# Antibody substitutions against a Cryobacterium ArsR-family DNA-binding transcriptional regulator

Target: MHADAHGAVTYDIVYLLPAVDVVAELANPVRMKIILALRETEMSANHLADIVDGSPRIVARQLARPSAAGIVAERNHGLRVFYCLANEHVADLAINGVLQAQHAVPTEPDTRPSP

Starting antibody Fv, each chain numbered sequentially: VH: QVQLQESGPGLVKPSETLSLTCTVSGGSISSSNVRWGWIRQPPGKGLEWIGSINSSGSTNYNPSLKSRVTISVDTSKNQFSLKMNSMTAADTAVYYCARADFAPFDEGGGRRYTYLAYWGQGTLVTVSS VL: QSALTQPPSVSGAPGQRVAISCTGSSANIGDVDNVHWYQQLPRTAPKLLIYGDKERPSGVPDRFSGSQSGTSASLVITGLQPEDEADYFCQSWDYKLLAKVFGTGTKVTVL

Co-folded model of the target and the binder:
């Protein structure tokens, strides 16, 4: 079933299987970097390619599964493709993954989350 | 009607840390499709975005300030906060909190960009020795 | 460069038309339809005037309009009124800096 009327998280198996799929979309450093970059605004494939030091084709390949899963939305503007997050949940997971990694690695000078 | 109000000290000594709080009323800090932001304006000058946070604590900072800025959220108090280390005279400004709203995609969901829909009245912070 | 360029001031008589330019680069204006405009009356906080290049929030008069072309945006005020005397700031997202950037500000004076 869905979350209850108060928005509380449930552990019903109907949500756990899709949740594993959402977490799996973060199991790639390039894809994590893209998802984190989309937190404030949509970005074109060219913008994201610059961020990951890659090509628009690499960006499209990396986002094909997140887009199919409805985590990322696409729109066309002229000849460009723009990507945005459907909501903040996957980006929040990526941030918490970084925070967990910072806790396990002794990184003394900066305890704040990084993009 | 969402309202935002800054609170905190108006005077900070050089090298000390600024601490400001924004209280949200007429709405919930846990509202969907928004981010909560800090902006500053030196007297008689332009605006500078400091950063933003969502209700889950996910931050995004202006890279020019990132090394000295921490934004946090307390959903139980309906508040979010700004800390800025190592203050100097150049940091003298009116500090604003704001709600940034996401624009949706044309026909569906998704979040295109944010714009600063609601602003607090601002609080002047002077850095003086 | 972290700021969008605006003229420092423009002026007009009541009833006239004024235009405020906002010039950036392909890193922050262009192809993205995300220039926003804020009005700051004297000694007050900024207030949202236009978002998404041309969208007016509820309560903003239709004499305010926005547009974008190339790496520039424009705010137009028609039927200029004394209460329009204020500072006006444009704002976009800079895709290289990964930050919100504001224009340098334009003071509108009503003669």
């Amino acid at each position: 079933m869905h979350a209850d009327a108060h928005g509380a998280v449930t552990y019903d198996i109907v949500y756990l299987l899709p949740a594993v799929d959402v977490v799996a979309e973060l199991a790639n450093p390039v894809r994590m970097k893209i998802i984190l970059a989309l937190r404030e605004t949509e970005m074109s494939a060219n913008h994201l390619a610059d961020i990951v030091d890659g090509s628009p084709r690499i960006v499209a390949r990396q986002l094909a599964r997140p887009s199919a899963a409805g985590i990322v939305a696409e729109r066309n503007h002229g000849l460009r493709v723009f990507y945005c997050l459907a909501n903040e949940h996957v980006a929040d997971l990526a941030i918490n993954g970084v925070l967990q990694a910072q806790h396990a690695v002794p990184t003394e000078p900066d305890t704040r989350p990084s993009p | 009607q969402v309202q935002l109000q800054e609170s905190g000290p108006g005077l900070v000594k050089p090298s000390e840390t600024l601490s400001l709080t924004c209280t949200v009323s007429g709405g919930s800090i846990s509202s969907s499709n928004v981010r909560w932001g800090w902006i500053r304006q030196p007297p008689g000058k332009g605006l500078e975005w400091i950063g933003s946070i969502n209700s889950s604590g996910s931050t995004n900072y202006n890279p020019s300030l990132k090394s000295r800025v921490t934004i946090s959220v307390d959903t139980s108090k309906n508040q979010f906060s700004l800390k800025m280390n190592s203050m100097t005279a150049a940091d003298t400004a009116v500090y604003y909190c704001a709600r940034a709203d996401f624009a949706p995609f044309d026909e569906g969901g998704g979040r295109r960009y944010t714009y600063l829909a609601y602003w607090g009245q601002g609080t002047l912070v002077t850095v003086s020795s | 460069q972290s700021a969008l360029t605006q003229p420092p001031s423009v002026s007009g008589a009541p009833g006239q038309r004024v235009a405020i330019s906002c010039t950036g680069s392909s890193a922050n204006i262009g192809d993205v339809d995300n220039v926003h405009w804020y009005q700051q009356l004297p000694r007050t906080a900024p207030k949202l005037l236009i978002y998404g290049d041309k969208e007016r929030p509820s309560g903003v008069p239709d004499r305010f309009s926005g547009s974008q072309s190339g790496t520039s945006a424009s705010l137009v005020i028609t039927g200029l009124q004394p209460e329009d005397e204020a500072d006006y700031f444009c704002q976009s997202w800079d895709y290289k800096l990964l930050a919100k950037v504001f224009g340098t500000g334009t003071k509108v004076t009503v003669l």

All structures and outcomes here are computer predictions, with no binding measured.

## Heavy-chain asparagine 54 to valine and arginine 111 to aspartate

Asn54 hydrogen-bonds to target Glu88 and Asp92. Arg111 salt-bridges to Glu88 and makes a backbone hydrogen bond with target Leu85. True or false: this variant binds more weakly than its parent, the best design so far?

Prediction: True, far more weakly, with no reliable pose. Valine cannot make those side-chain hydrogen bonds and aspartate may repel Glu88, but their effects are not separated.

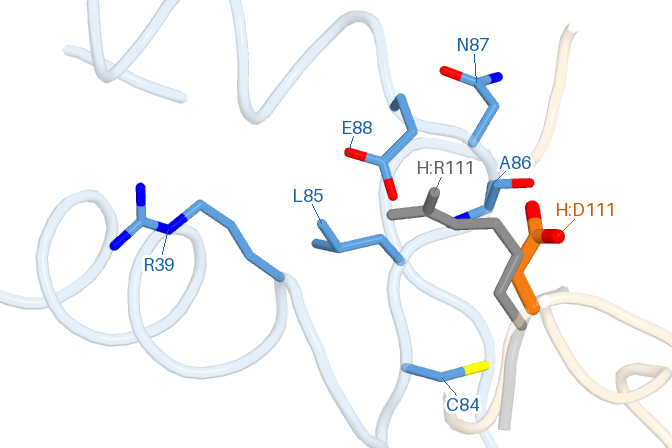
Heavy-chain arginine 111 (gray) to aspartate (orange), with target residues in blue, including Leu85 and Glu88. Only one of the repeated predictions is pictured each time, with dashes for its possible hydrogen bonds; the text follows the consensus of the predictions, so the two can differ.

## Light-chain aspartate 31 to glutamine

Asp31 only grazes target His77, Arg80 and Phe82. Does glutamine leave the target bound more firmly?

Prediction: No, about as firmly, so the parent stays. Glutamine just brushes Phe82, apparently exchanging one marginal contact for another.

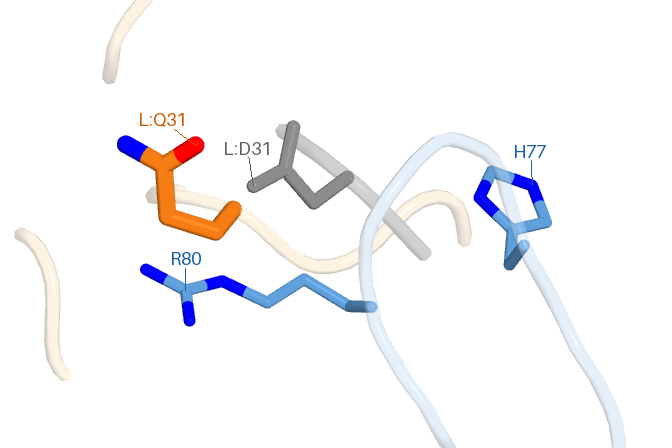
Light-chain aspartate 31 to glutamine, with target His77 and Arg80.

## Heavy-chain threonine 59 to isoleucine and light-chain aspartate 33 to glutamine

Thr59 has a backbone hydrogen bond with target Arg39, and Asp33 skims target His77. Would you call this variant a stronger or weaker binder?

Prediction: Weaker. Ile59 keeps the bond and Gln33 grazes target His47, while heavy-chain Phe102 loses its packing against target Glu40. That loss may matter, but cannot be assigned to either substitution.

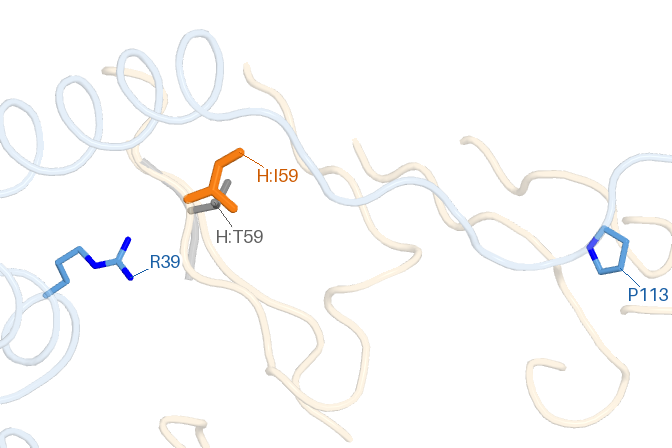
Heavy-chain threonine 59 to isoleucine, with target Arg39 and Pro113.

## Heavy-chain arginine 111 to glutamate

Besides bonding to target Leu85 and Glu88, Arg111 lies against Ala86 and Asn87. Any binding benefit from glutamate?

Prediction: None; it is a severe liability, leaving no dependable pose. This charge reversal is damaging by itself, probably because it puts an acid beside target Glu88.

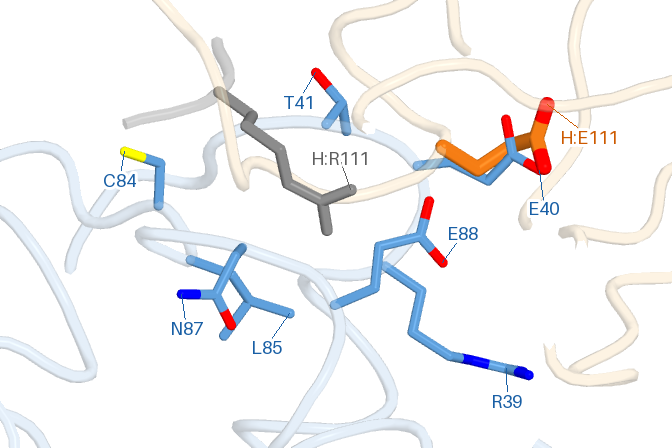
Heavy-chain arginine 111 to glutamate, overlaid on the parent's pose, with target Leu85, Asn87 and Glu88.

## Heavy-chain phenylalanine 105 to leucine

Phe105, in CDR-H3, rests on target strand residues Ala73, Glu74, Arg75 and Cys84. Does leucine damage binding?

Prediction: It doesn't; binding improves, and this variant becomes the parent. Leucine packs only against Arg75. Fewer contacts do not explain a gain, though a smaller side chain may let the loop settle more comfortably.

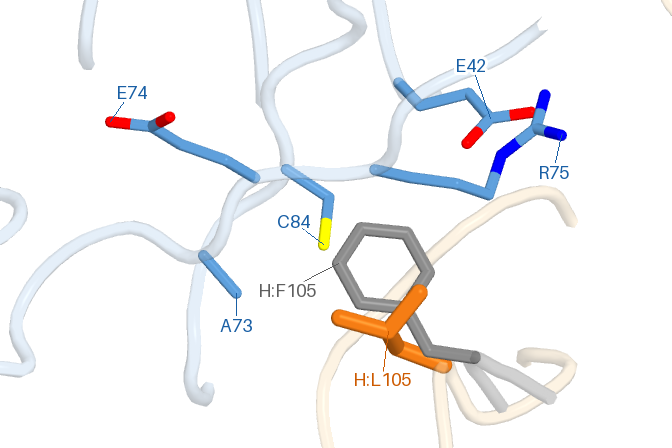
Heavy-chain phenylalanine 105 to leucine, with target Ala73, Glu74, Arg75 and Cys84.

## Light-chain aspartate 31 to glutamine and aspartate 33 to proline

In this parent, Asp31 has backbone hydrogen bonds with target His77 and Arg80, while Asp33 grazes His77. Is the variant better, worse or equivalent?

Prediction: A worse binder, although Gln31 hydrogen-bonds to target His47, His77 and Arg80, and Pro33 packs against His77. Gln31 alone was neutral earlier, so suspicion falls on proline's rigidity or the combined loss of negative charge.

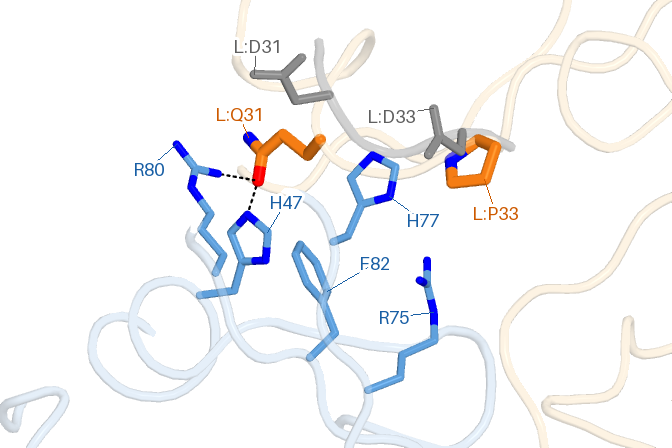
Light-chain aspartate 31 to glutamine and aspartate 33 to proline, with target His47, His77 and Arg80.

## Heavy-chain phenylalanine 102 to leucine

Phe102 lies against target Glu40. True or false: leucine weakens binding?

Prediction: True. Leucine makes no lasting target contact, suggesting that the ring's reach and flat face are needed here.

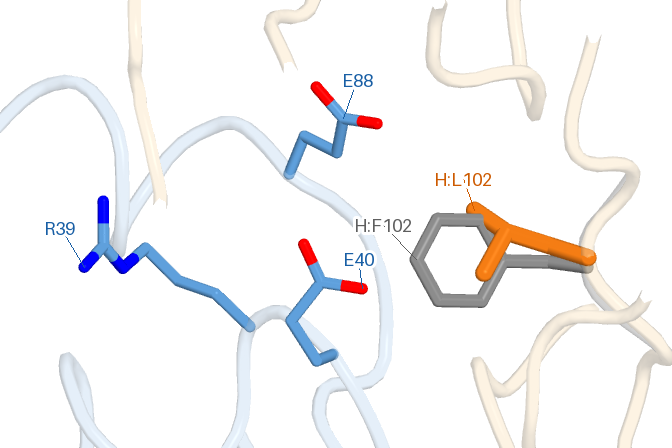
Heavy-chain phenylalanine 102 to leucine, with target Arg39, Glu40 and Glu88.

## Light-chain leucine 98 to histidine

Leu98, in CDR-L3, only brushes target Met43. Does histidine give a firmer hold?

Prediction: Yes, firmer, and this variant becomes the parent. His98 has no steady contact in this model, but light-chain Tyr95 now hydrogen-bonds to target Asp50 and packs against Asp50 and Ile51. The benefit may be indirect, through repositioning of the loop.

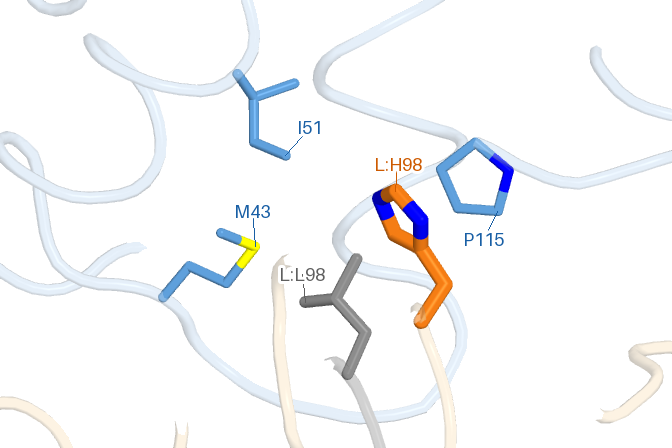
Light-chain leucine 98 to histidine, with target Met43, Ile51 and Pro115.

## Heavy-chain serine 58 to arginine and arginine 111 to histidine

Ser58 skims target Arg39, Asp92 and Ile95, while Arg111 still bonds to target Leu85 and Glu88. Would the result be stronger or weaker?

Prediction: Stronger, and both substitutions carry forward. Arg58 reaches along a target helix, packing against Asp92 and Ile95 and hydrogen-bonding to Asn96. His111 gives up the salt bridge but keeps the Leu85 backbone bond, while heavy-chain Arg35 and Phe102 now pack against Glu88. Neither substitution earns separate credit, but position 111 evidently can do without arginine.

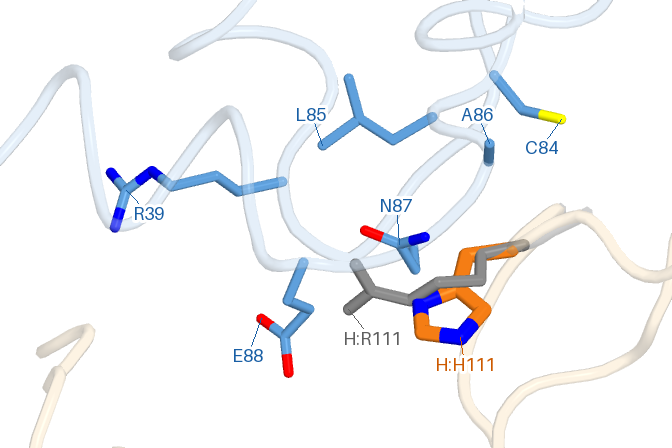
Heavy-chain arginine 111 to histidine, with target Leu85, Asn87 and Glu88.

## Heavy-chain tyrosine 61 to phenylalanine

Tyr61 makes no persistent target contact. Any benefit from removing its hydroxyl?

Prediction: No benefit, no harm, and the parent stays. Phe61 is equally uninvolved, which probably explains the tolerance, although heavy-chain Asn54 trades its hydrogen bond to target Glu88 for packing.

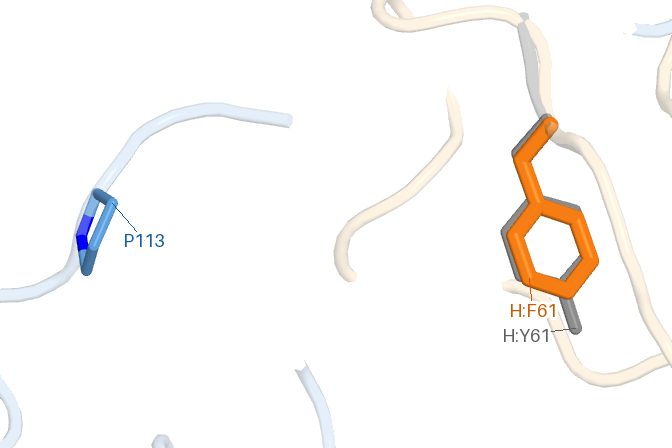
Heavy-chain tyrosine 61 to phenylalanine, with target Pro113.

## Heavy-chain phenylalanine 102 to leucine and arginine 112 to tyrosine

Phe102 now contacts target Glu40 and Glu88. Heavy-chain Arg112 holds target Glu42 by a salt bridge and a backbone hydrogen bond, despite lying near target Arg75. Does this pair damage binding?

Prediction: It does, severely, and no credible pose emerges. Leu102 alone cost less in an earlier parent, so losing the Glu42 salt bridge probably adds to the damage.

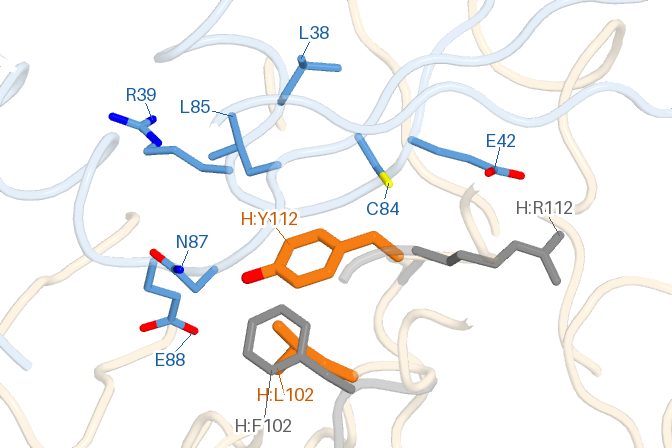
Heavy-chain phenylalanine 102 to leucine and arginine 112 to tyrosine, with target Arg39, Glu42 and Glu88.

## Heavy-chain glycine 57 to tryptophan and light-chain valine 32 to phenylalanine

Gly57 has no stable target contact, while Val32 sits against target Glu42 and Phe82. Better binder, worse binder or equivalent?

Prediction: Much worse. Trp57 finds no partner, and Phe32 packs against target His47 and Phe82. Heavy-chain Ser52 loses its bond to target Glu40, and Arg58 its packing against target Asp92. Either bulky ring might displace the antibody.

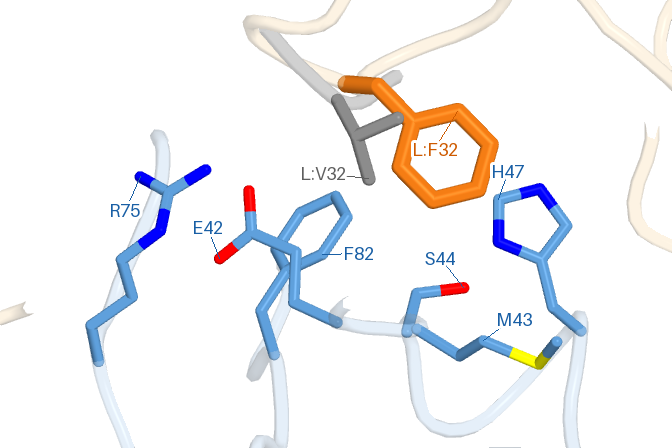
Light-chain valine 32 to phenylalanine, with target Glu42, His47 and Phe82.

## Light-chain aspartate 31 to valine and tryptophan 93 to serine

Asp31 now salt-bridges to target Arg80 and touches Phe82, while Trp93 covers target Glu40 and Thr41. True or false: this variant is weaker?

Prediction: True. Val31 packs against target His47 instead, and Ser93 scarcely reaches Thr41. Losing the charge pair, the broad ring or both apparently outweighs new bonds to Glu40 elsewhere.

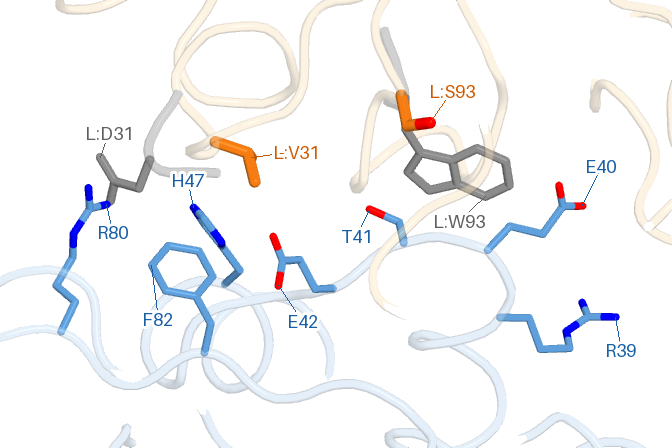
Light-chain aspartate 31 to valine and tryptophan 93 to serine, with target Glu40, Thr41, His47 and Arg80.

## Heavy-chain arginine 35 to tyrosine and arginine 112 to tryptophan

Arg35 salt-bridges to target Glu40 and Glu88, and heavy-chain Arg112 to target Glu42. Do aromatic replacements hold the target more firmly?

Prediction: No, far less firmly, without a trustworthy pose. Neither ring supplies a positive charge for these glutamates, a likely cause, though each substitution's share is unknown.

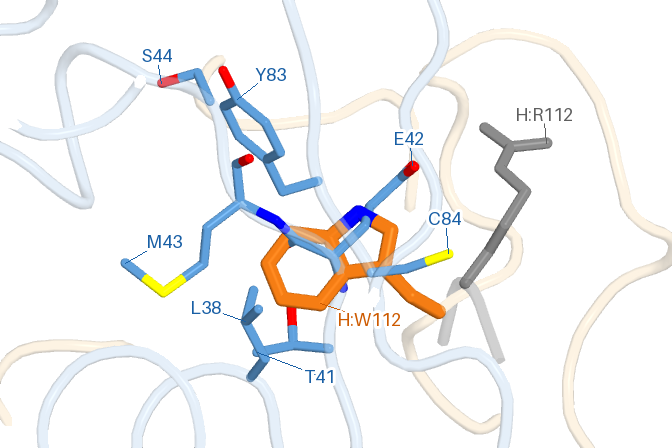
Heavy-chain arginine 112 to tryptophan, overlaid on the parent's pose, with target Thr41, Glu42 and Met43.

## Heavy-chain glycine 57 to proline and leucine 105 to phenylalanine

Gly57 lacks a steady partner, and Leu105 rests on target Arg75. Would this variant be stronger or weaker?

Prediction: Weaker. Phe105 regains target Ala73, Glu74 and Cys84, Pro57 makes no lasting contact, and heavy-chain Thr114 loses its bond to target Glu40. This fits the earlier preference for leucine, although proline may also strain CDR-H2.

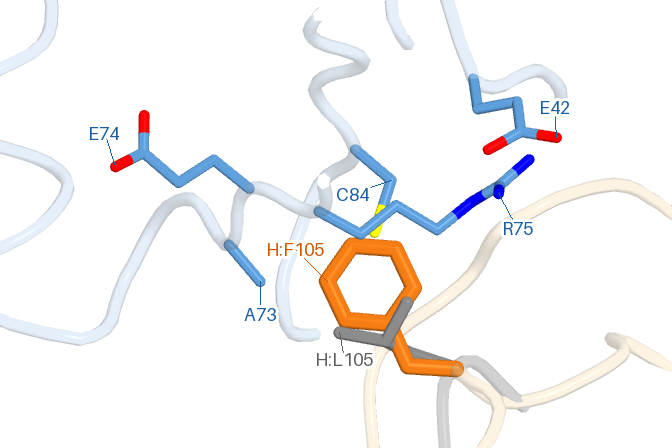
Heavy-chain leucine 105 to phenylalanine, with target Ala73, Glu74, Arg75 and Cys84.

## Heavy-chain asparagine 54 to tyrosine

Asn54 hydrogen-bonds to target Glu88 and Asp92. Any benefit from tyrosine?

Prediction: None; it is a major liability. Tyrosine only grazes these acids and Ile95, and heavy-chain Arg35, Ser52 and Arg58 also lose contacts. Together with the valine variant, this suggests that the site needs a compact hydrogen-bond donor.

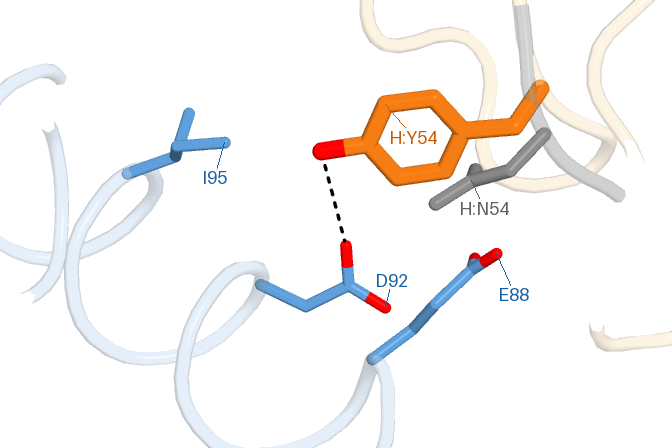
Heavy-chain asparagine 54 to tyrosine, with target Glu88, Asp92 and Ile95.

## Heavy-chain glycine 110 to isoleucine

Gly110 lightly touches target Cys84, Leu85 and Ala86. Does isoleucine damage binding?

Prediction: It does; binding suffers, although Ile110 packs against target Ala73, Cys84 and Ala86. The added contacts do not explain this, but the loop may need glycine's backbone freedom.

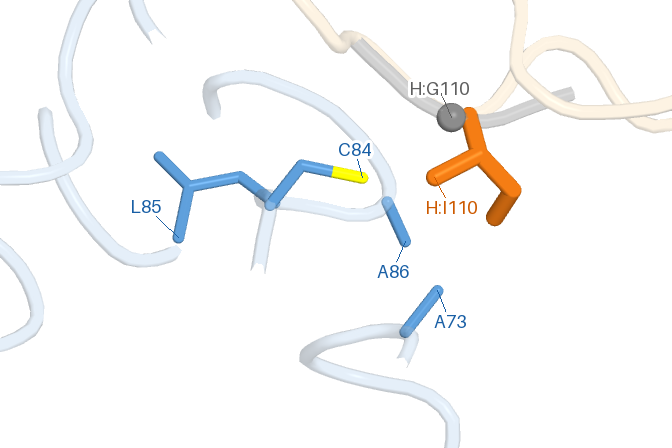
Heavy-chain glycine 110 to isoleucine, with target Ala73, Cys84, Leu85 and Ala86.

## What the target wants

The best design carries heavy-chain Arg58, Leu105 and His111 with light-chain His98, and is predicted to bind far better than the start.

Final sequence: VH: QVQLQESGPGLVKPSETLSLTCTVSGGSISSSNVRWGWIRQPPGKGLEWIGSINSSGRTNYNPSLKSRVTISVDTSKNQFSLKMNSMTAADTAVYYCARADFAPLDEGGGHRYTYLAYWGQGTLVTVSS VL: QSALTQPPSVSGAPGQRVAISCTGSSANIGDVDNVHWYQQLPRTAPKLLIYGDKERPSGVPDRFSGSQSGTSASLVITGLQPEDEADYFCQSWDYKLHAKVFGTGTKVTVL

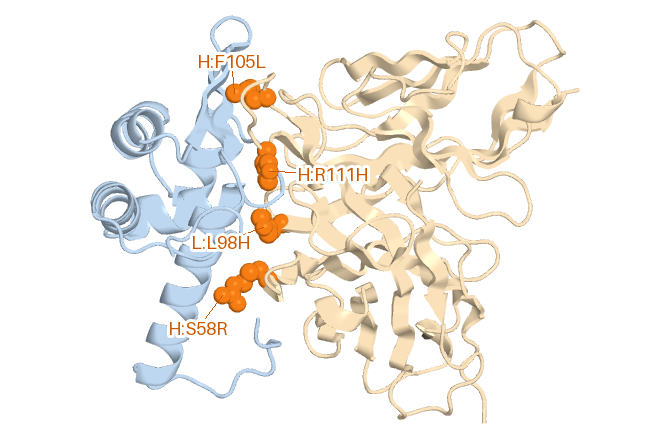
The final complex, with the target pale blue, the binder pale orange and side chains that differ from the start as orange spheres.

The predictions favor positive and polar groups facing the target's acids: heavy-chain Arg35 at Glu40 and Glu88, heavy-chain Arg112 at Glu42, and compact Asn54 at Glu88 and Asp92. Heavy-chain Arg58 extends this grip along the helix, while His111 keeps the backbone bond to target Leu85. In the final model, light-chain Asp31 and Asp33 pair with target Arg80 and Arg75, and light-chain His98 reaches target Arg39.

Rings are favored at heavy-chain 102 and probably light-chain 93, both against target Glu40, and light-chain Tyr95 covers target His47, Asp50 and Ile51. Heavy-chain 105 does better with leucine.

On the heavy chain, the predictions argue against an acid at 111 and bulk at 54 or 110. Less certainly, because these came in pairs, they discourage aromatics at 35 or 112 and replacing Gly57. Extra contacts alone do not assure a predicted gain.